The target is the glycine cleavage system transcriptional repressor from Methylomonas, possibly just one domain of it.

Target sequence: MQLAITVLGNKTDGFIAEMLSAISACHCSVLEFRTSNLTEITSAYAVIDGNWNHVAKLEGLLEIMRTRFQVQIIFFRPQESPPVSMPNEGVPYTLETISMEKKDLLFALTSFLLDRGIFIDEINANLHPAMLFDNQIFSSRFTLLVPPDVRILSLREEFMDFCDNLNIDAILEPIKR

Starting minibinder sequence: SGRELARLFRLASAVMITGSERWKQLVLRHYRANPDDPDMARMIEKFKSLYDDPEFNARLRAI

The predicted pose of the binder on its target:
């Protein structure tokens, strides 16, 4: 069975290490794990797999850690049925963007992609202080899944026009191995 | 022009943030298109002072 775990709180030393230790000690496997150390915030997301007894023990250990580390922990049990909206076949792409404007940028980008049937797997975005001309730079990186019925050359043309209108510089490339 | 200079600024910033070869190629292409523009030349010199990559700086000098 799977369990999703989300953690949010003030930055604290050793929480991530103890969380991973607890998962291991309960004989659970990590299927996904994401954490950020960019600010004074502890943030983690995990999907783990284990049997009923192991998952219940893990939940109990993590409840104790909630108080000890003064973090918020949320547990969620994913549905077993695969979503029918996922494409049968799709080409994975990366989209990287650079802009000086940050207001509503991610909303505009996601609206453009979703309106055209593009699946968004992951988004990472950061505001960077730039030493050049005392400006701020907003960067984003998307992992996309482009369905086979989407015409990529038409998508690229529309996207480049969209970016030009918003003063966004972007690179949209397939993921190669 | 101001629009071209703003684009060069964004592309240079992308190189500093990512270090990506694709972004470096875009900077080089954009600068090659405007090699005699004194505003672009000043911006490239400022970029080189902030981004310490000798191989990329050699590629800029070859323009």
């Amino acid at each position: 069975m799977q369990l999703a775990i989300t953690v949010l709180g003030n930055k604290t030393d050793g929480f991530i290490a103890e969380m991973l230790s607890a998962i291991s000690a309960c004989h659970c496997s990590v299927l996904e794990f994401r954490t950020s150390n960019l600010t004074e915030i502890t943030s983690a997301y995990a999907v783990i797999d284990g049997n009923w007894n192991h998952v219940a023990k893990l939940e109990g250990l993590l409840e104790i850690m909630r108080t000890r580390f003064q973090v918020q922990i949320i547990f969620f049990r994913p549905q077993e049925s695969p979503p029918v909206s996922m494409p049968n076949e799709g080409v994975p792409y990366t989209l990287e963007t650079i802009s000086m404007e940050k207001k509503d940028l991610l909303f505009a980008l996601t609206s453009f992609l979703l309106d055209r049937g593009i699946f968004i797997d992951e988004i990472n975005a950061n505001l960077h202080p730039a030493m050049l001309f005392d400006n701020q730079i907003f960067s984003s990186r998307f992992t996309l899944l482009v369905p086979p019925d989407v015409r990529i050359l038409s998508l690229r043309e529309e996207f480049m026009d969209f970016c030009d209108n918003l003063n966004i510089d972007a690179i949209l490339e397939p993921i190669k191995r | 022009s101001g629009r071209e200079l703003a684009r060069l600024f964004r592309l240079a910033s992308a190189v500093m943030i990512t270090g990506s070869e694709r972004w470096k190629q875009l900077v080089l292409r954009h600068y090659r298109a405007n090699p005699d523009d004194p505003d672009m030349a000043r911006m490239i010199e400022k970029f080189k002072s902030l981004y310490d990559d000798p191989e990329f700086n050699a590629r800029l000098r070859a323009i």

All structures and binding effects described here were computed, not measured, so however plausible, they remain predictions.

The first step, L26R, replaced a leucine in the binder's second helix that rested against target Ile171. The predicted effect was positive. Arg26 kept that contact and added a hydrogen bond to the backbone of target Ala170, probably because its long chain could lie along the isoleucine while presenting a polar tip. The edit was carried forward.

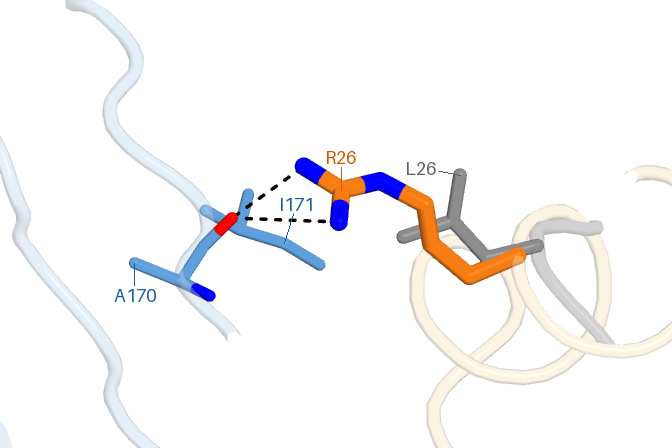
L26R beside target Ala170 and Ile171, with the old side chain gray, the new one orange and target residues blue. These views use one predicted model apiece and draw its polar contacts as dashes; a bond that most other predictions lack is treated as absent in the text.

K48M changed a third-helix lysine that had no lasting contact with the target. It was predicted to improve binding and was kept. Met48 made no steady contact either, and binder Lys46 lost a hydrogen bond to the backbone of target Leu132, so the contacts do not explain the gain.

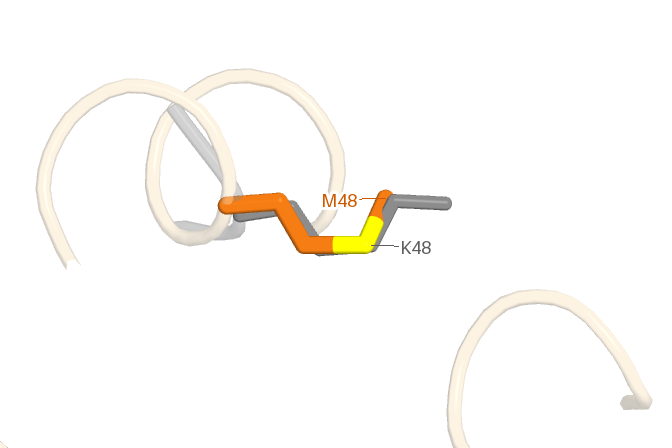
K48M, with no target residue close enough to be drawn.

In the first helix, binder Leu11 lay against target Asp169. L11N gave a poorer predicted binder than the best design so far. Asn11 still touched Asp169, and binder Lys46 regained its hydrogen bond. The cause may lie within the binder, since asparagine favors helices less than leucine does.

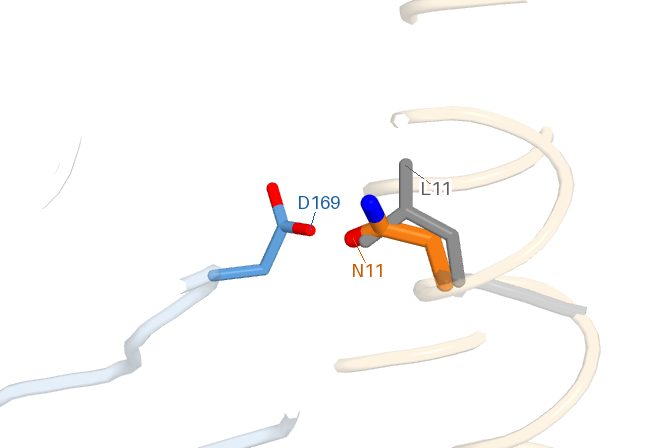
L11N next to target Asp169.

The next step, F9P, removed a first-helix ring that contacted target Met100, Ala130, Leu132, Phe133, Asn135 and Ile137. Its predicted effect was negative. Of these, Pro9 reached only Phe133. Proline probably left this largely hydrophobic patch uncovered, and its missing backbone NH may also have disturbed the helix.

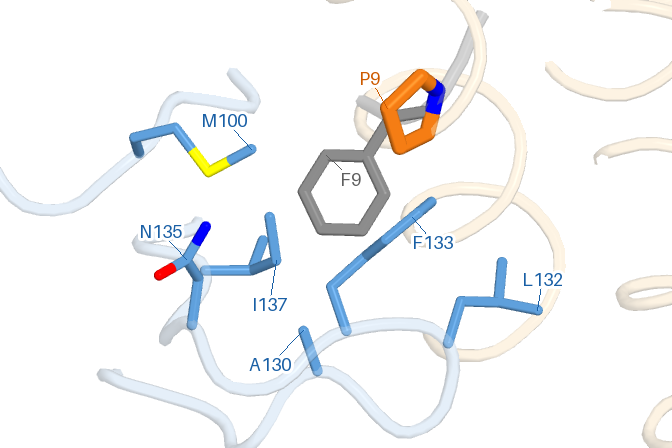
F9P among target Met100, Ala130, Leu132, Phe133, Asn135 and Ile137.

R10T exchanged a first-helix arginine that touched target Ser99 and Met100, hydrogen-bonded to the backbone of Asn167 and formed a salt bridge with Asp169. The edit was predicted to impair binding. Thr10 touched only target Ile98, while binder Arg3 and Arg7 lost their bonds to target Asp164. A short, neutral side chain apparently could not sustain the polar network on this acidic surface.

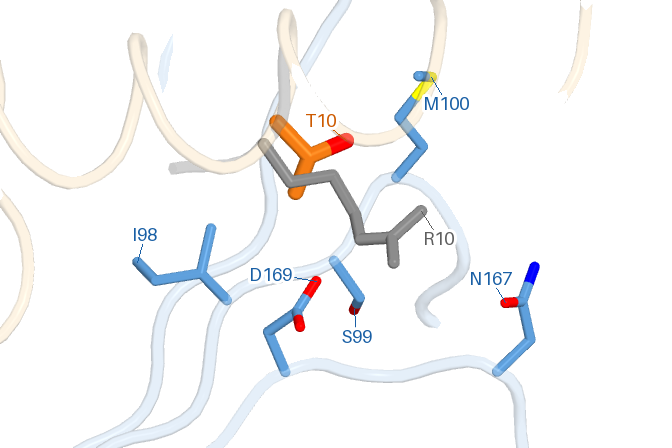
R10T with target Ile98, Ser99, Met100, Asn167 and Asp169.

One helical turn along, binder Ala14 sat against target Ile98. With A14D, the design was a far poorer predicted binder. No reliable bound arrangement emerged, so new contacts could not be assigned. A larger, charged group may have been hard to accommodate against the isoleucine.

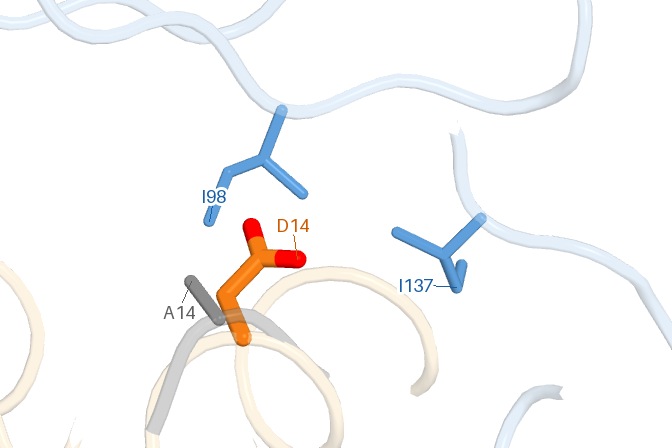
A14D near target Ile98 and Ile137.

A14L put a hydrophobic side chain at the same contact with target Ile98. The predicted effect was strongly negative, again without a trustworthy model of the complex. Since aspartate and leucine differ in polarity but both exceed alanine in size, lack of room was the likeliest shared cause.

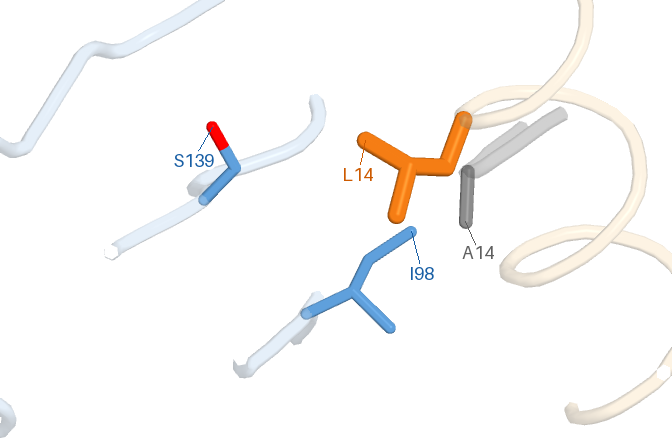
A14L near target Ile98 and Ser139.

F9Y added a hydroxyl to the binder ring that lay between target Met100 and the loop around Phe133. This made a better predicted binder, which became the best design so far. Tyr9 retained the ring's contacts except with Ala130 and hydrogen-bonded to the backbone of target Asn135. Binder Ile17 also reached target Met131, while binder Leu50 drew away from Leu132. Broad packing with an added polar contact may have helped, though the bond's own contribution was uncertain.

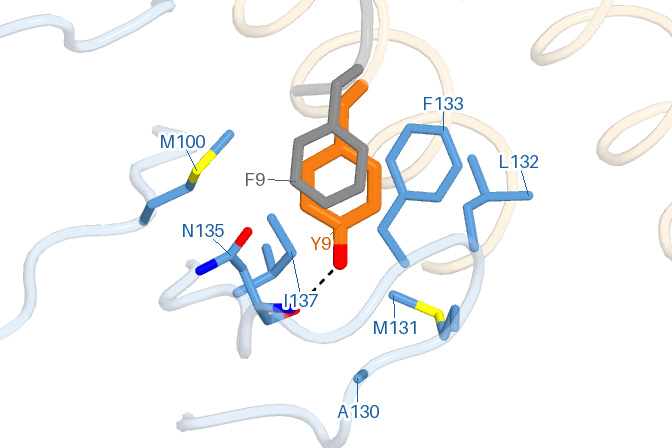
F9Y with target Met100, Ala130, Met131, Leu132, Phe133, Asn135 and Ile137.

R26W replaced the arginine that touched target Ile171 and bonded to the backbone of Ala170. It was predicted to impair binding severely. Trp26 preserved both interactions and also touched target Asp169, but binder Arg7 lost its salt bridge to target Asp164, and binder Tyr9 lost its Met100 contact and Asn135 bond. The rigid ring may have shifted the binder, and it also removed a positive charge near acidic target residues.

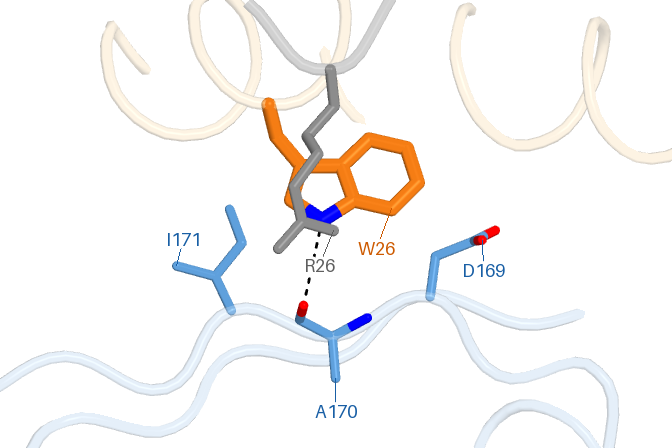
R26W beside target Asp169, Ala170 and Ile171.

Also in the second helix, binder Trp23 hydrogen-bonded to target Glu96 and covered Ile98, Asp169, Ala170 and Ile171. W23Y had a large negative predicted effect. Tyr23 touched only the two isoleucines and made no bond to Glu96. Tryptophan's broad double ring and NH donor seemed to suit these target strands in a way tyrosine could not match.

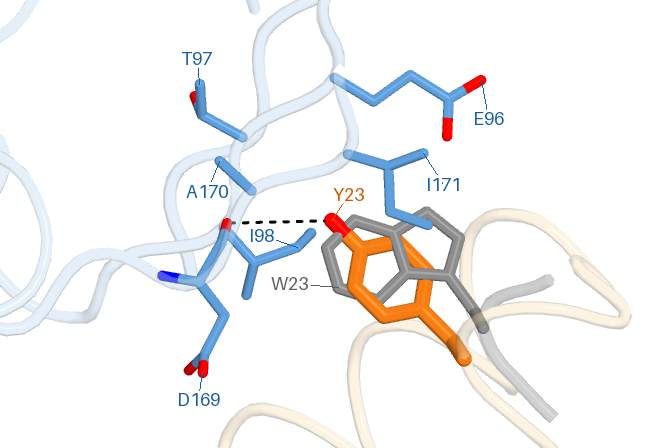
W23Y with target Glu96, Thr97, Ile98, Asp169, Ala170 and Ile171.

A6L enlarged a first-helix alanine that only grazed target Met100. Predicted binding was essentially unchanged, and the edit was not kept. Leu6 did settle against Met100, but this extra contact, probably at the rim of the interface, brought no clear benefit.

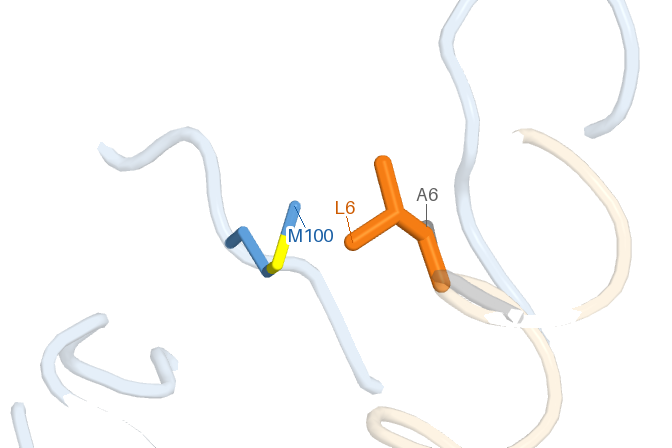
A6L next to target Met100.

In the third helix, binder Leu50 now made only glancing contact with target Met131 and Leu132. The predicted effect of L50Y was neutral, so leucine stayed. Tyr50 was just as loosely engaged, suggesting that this position contributed little with either side chain.

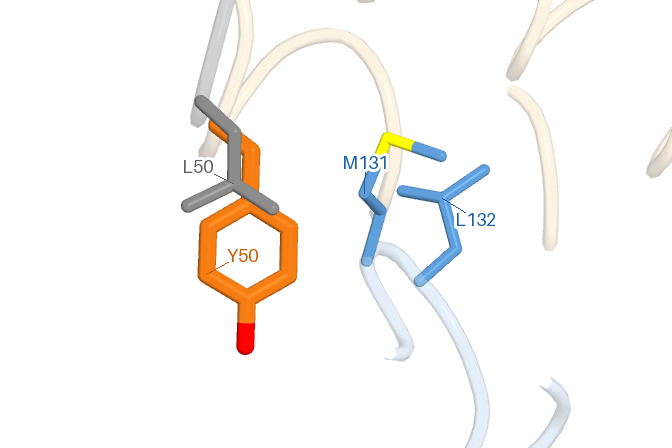
L50Y near target Met131 and Leu132.

The following step, S13I, altered a small first-helix residue nestled against target Ile137. The result was a much poorer predicted binder, even though Ile13 touched target Met131 and Leu132 as well as Ile137. Its branched bulk probably crowded a close approach between the proteins, a reminder that more contacts need not mean a better fit.

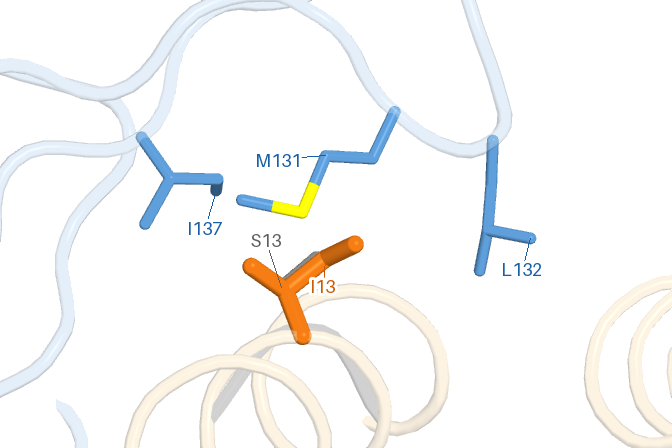
S13I among target Met131, Leu132 and Ile137.

Y9M removed the ring that contacted target Met100, Leu132, Phe133, Asn135 and Ile137, along with its bond to the Asn135 backbone. The predicted effect was negligible, and tyrosine was retained. Met9 touched only Met100 and Phe133, while binder Met43 moved from target Phe133 to Leu132. Evidently neither the ring nor its hydrogen bond was essential. A sizable, helix-compatible hydrophobic residue may suffice, though the contacts do not explain why methionine matched tyrosine when phenylalanine had not.

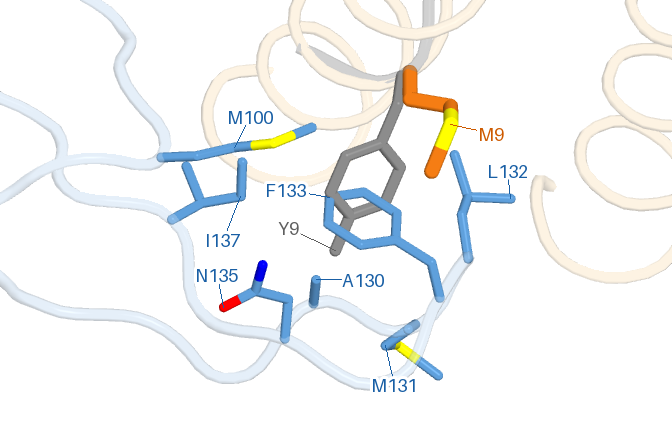
Y9M with target Met100, Ala130, Met131, Leu132, Phe133, Asn135 and Ile137.

L11F placed an aromatic ring where the binder's leucine met target Asp169. This was predicted to impair binding greatly. Phe11 still touched Asp169, but binder Arg7 lost its salt bridge to target Asp164, and binder Arg10 lost its hold on Asn167. The ring may have displaced these arginines. Together with the asparagine result, this suggested that leucine mattered for supporting its neighbors more than for touching Asp169.

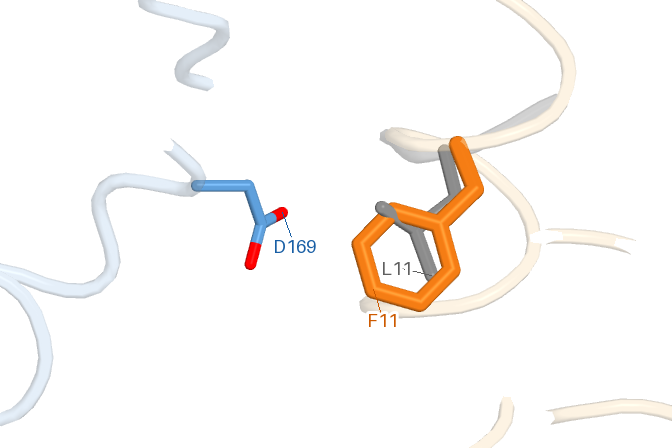
L11F next to target Asp169.

A6S made the alanine that skimmed target Met100 more polar. The design was neither a better nor a poorer predicted binder, and alanine remained. Ser6 also hardly reached Met100. As with leucine, the outcome pointed to a tolerant position.

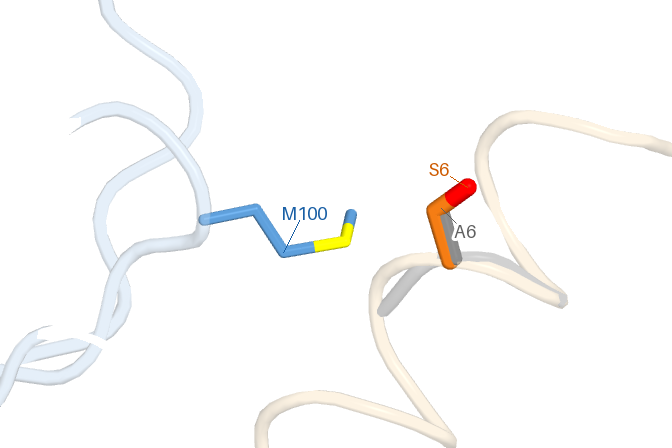
A6S next to target Met100.

A14L was then tried again, this time in the design carrying Tyr9, at the alanine facing target Ile98. Once more the predicted effect was strongly negative, and no dependable bound arrangement was found. The tyrosine had apparently done nothing to relieve the tight fit.

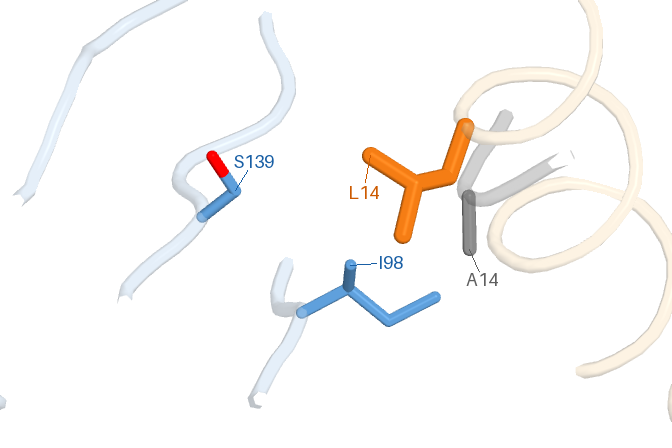
A14L near target Ile98 and Ser139.

K46R swapped one positive residue for another in the third helix, where the lysine only brushed target Leu132. Predicted binding stayed about the same, and the edit was dropped. Arg46 formed no lasting target contact, consistent with a peripheral role.

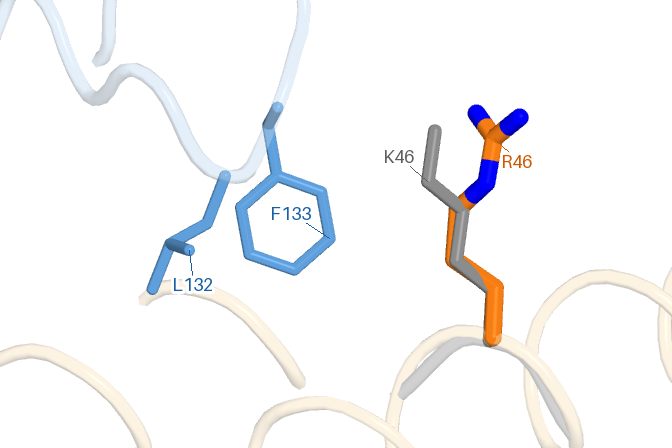
K46R near target Leu132 and Phe133.

The best design overall carried L26R+K48M+F9Y. It was a far better predicted binder than the starting design, with a confidently modelled interface.

Final sequence: SGRELARLYRLASAVMITGSERWKQRVLRHYRANPDDPDMARMIEKFMSLYDDPEFNARLRAI

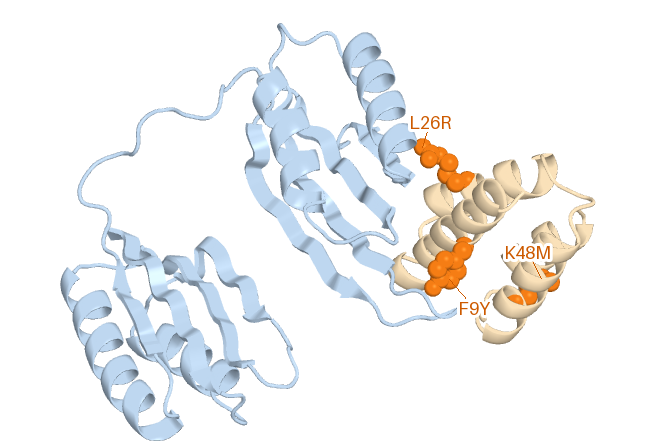
The final complex, with the target pale blue, the binder pale orange and side chains that differ from the start as orange spheres.

For this target, the predictions favor a binder that combines hydrophobic packing with positive charge. Binder arginines at positions 3, 7 and 10 engage target Asp164, Asn167 and Asp169, with leucine preferred beside them at 11. Tryptophan at 23 covers target Ile98 and Ile171 while bonding to Glu96, and arginine at 26 reaches the Ala170 backbone. Position 9 suits tyrosine or methionine against target Met100 and Phe133. Positions 13 and 14 favor small residues, serine and alanine, facing target Ile137 and Ile98. Methionine is preferred to lysine at 48 for reasons that remain unclear, while 6, 46 and 50 tolerate the replacements tried.

The predictions argue against extra bulk at 13 or 14, proline at 9, asparagine or phenylalanine at 11, tryptophan at 26, and smaller substitutes for the binder's Arg10 and Trp23.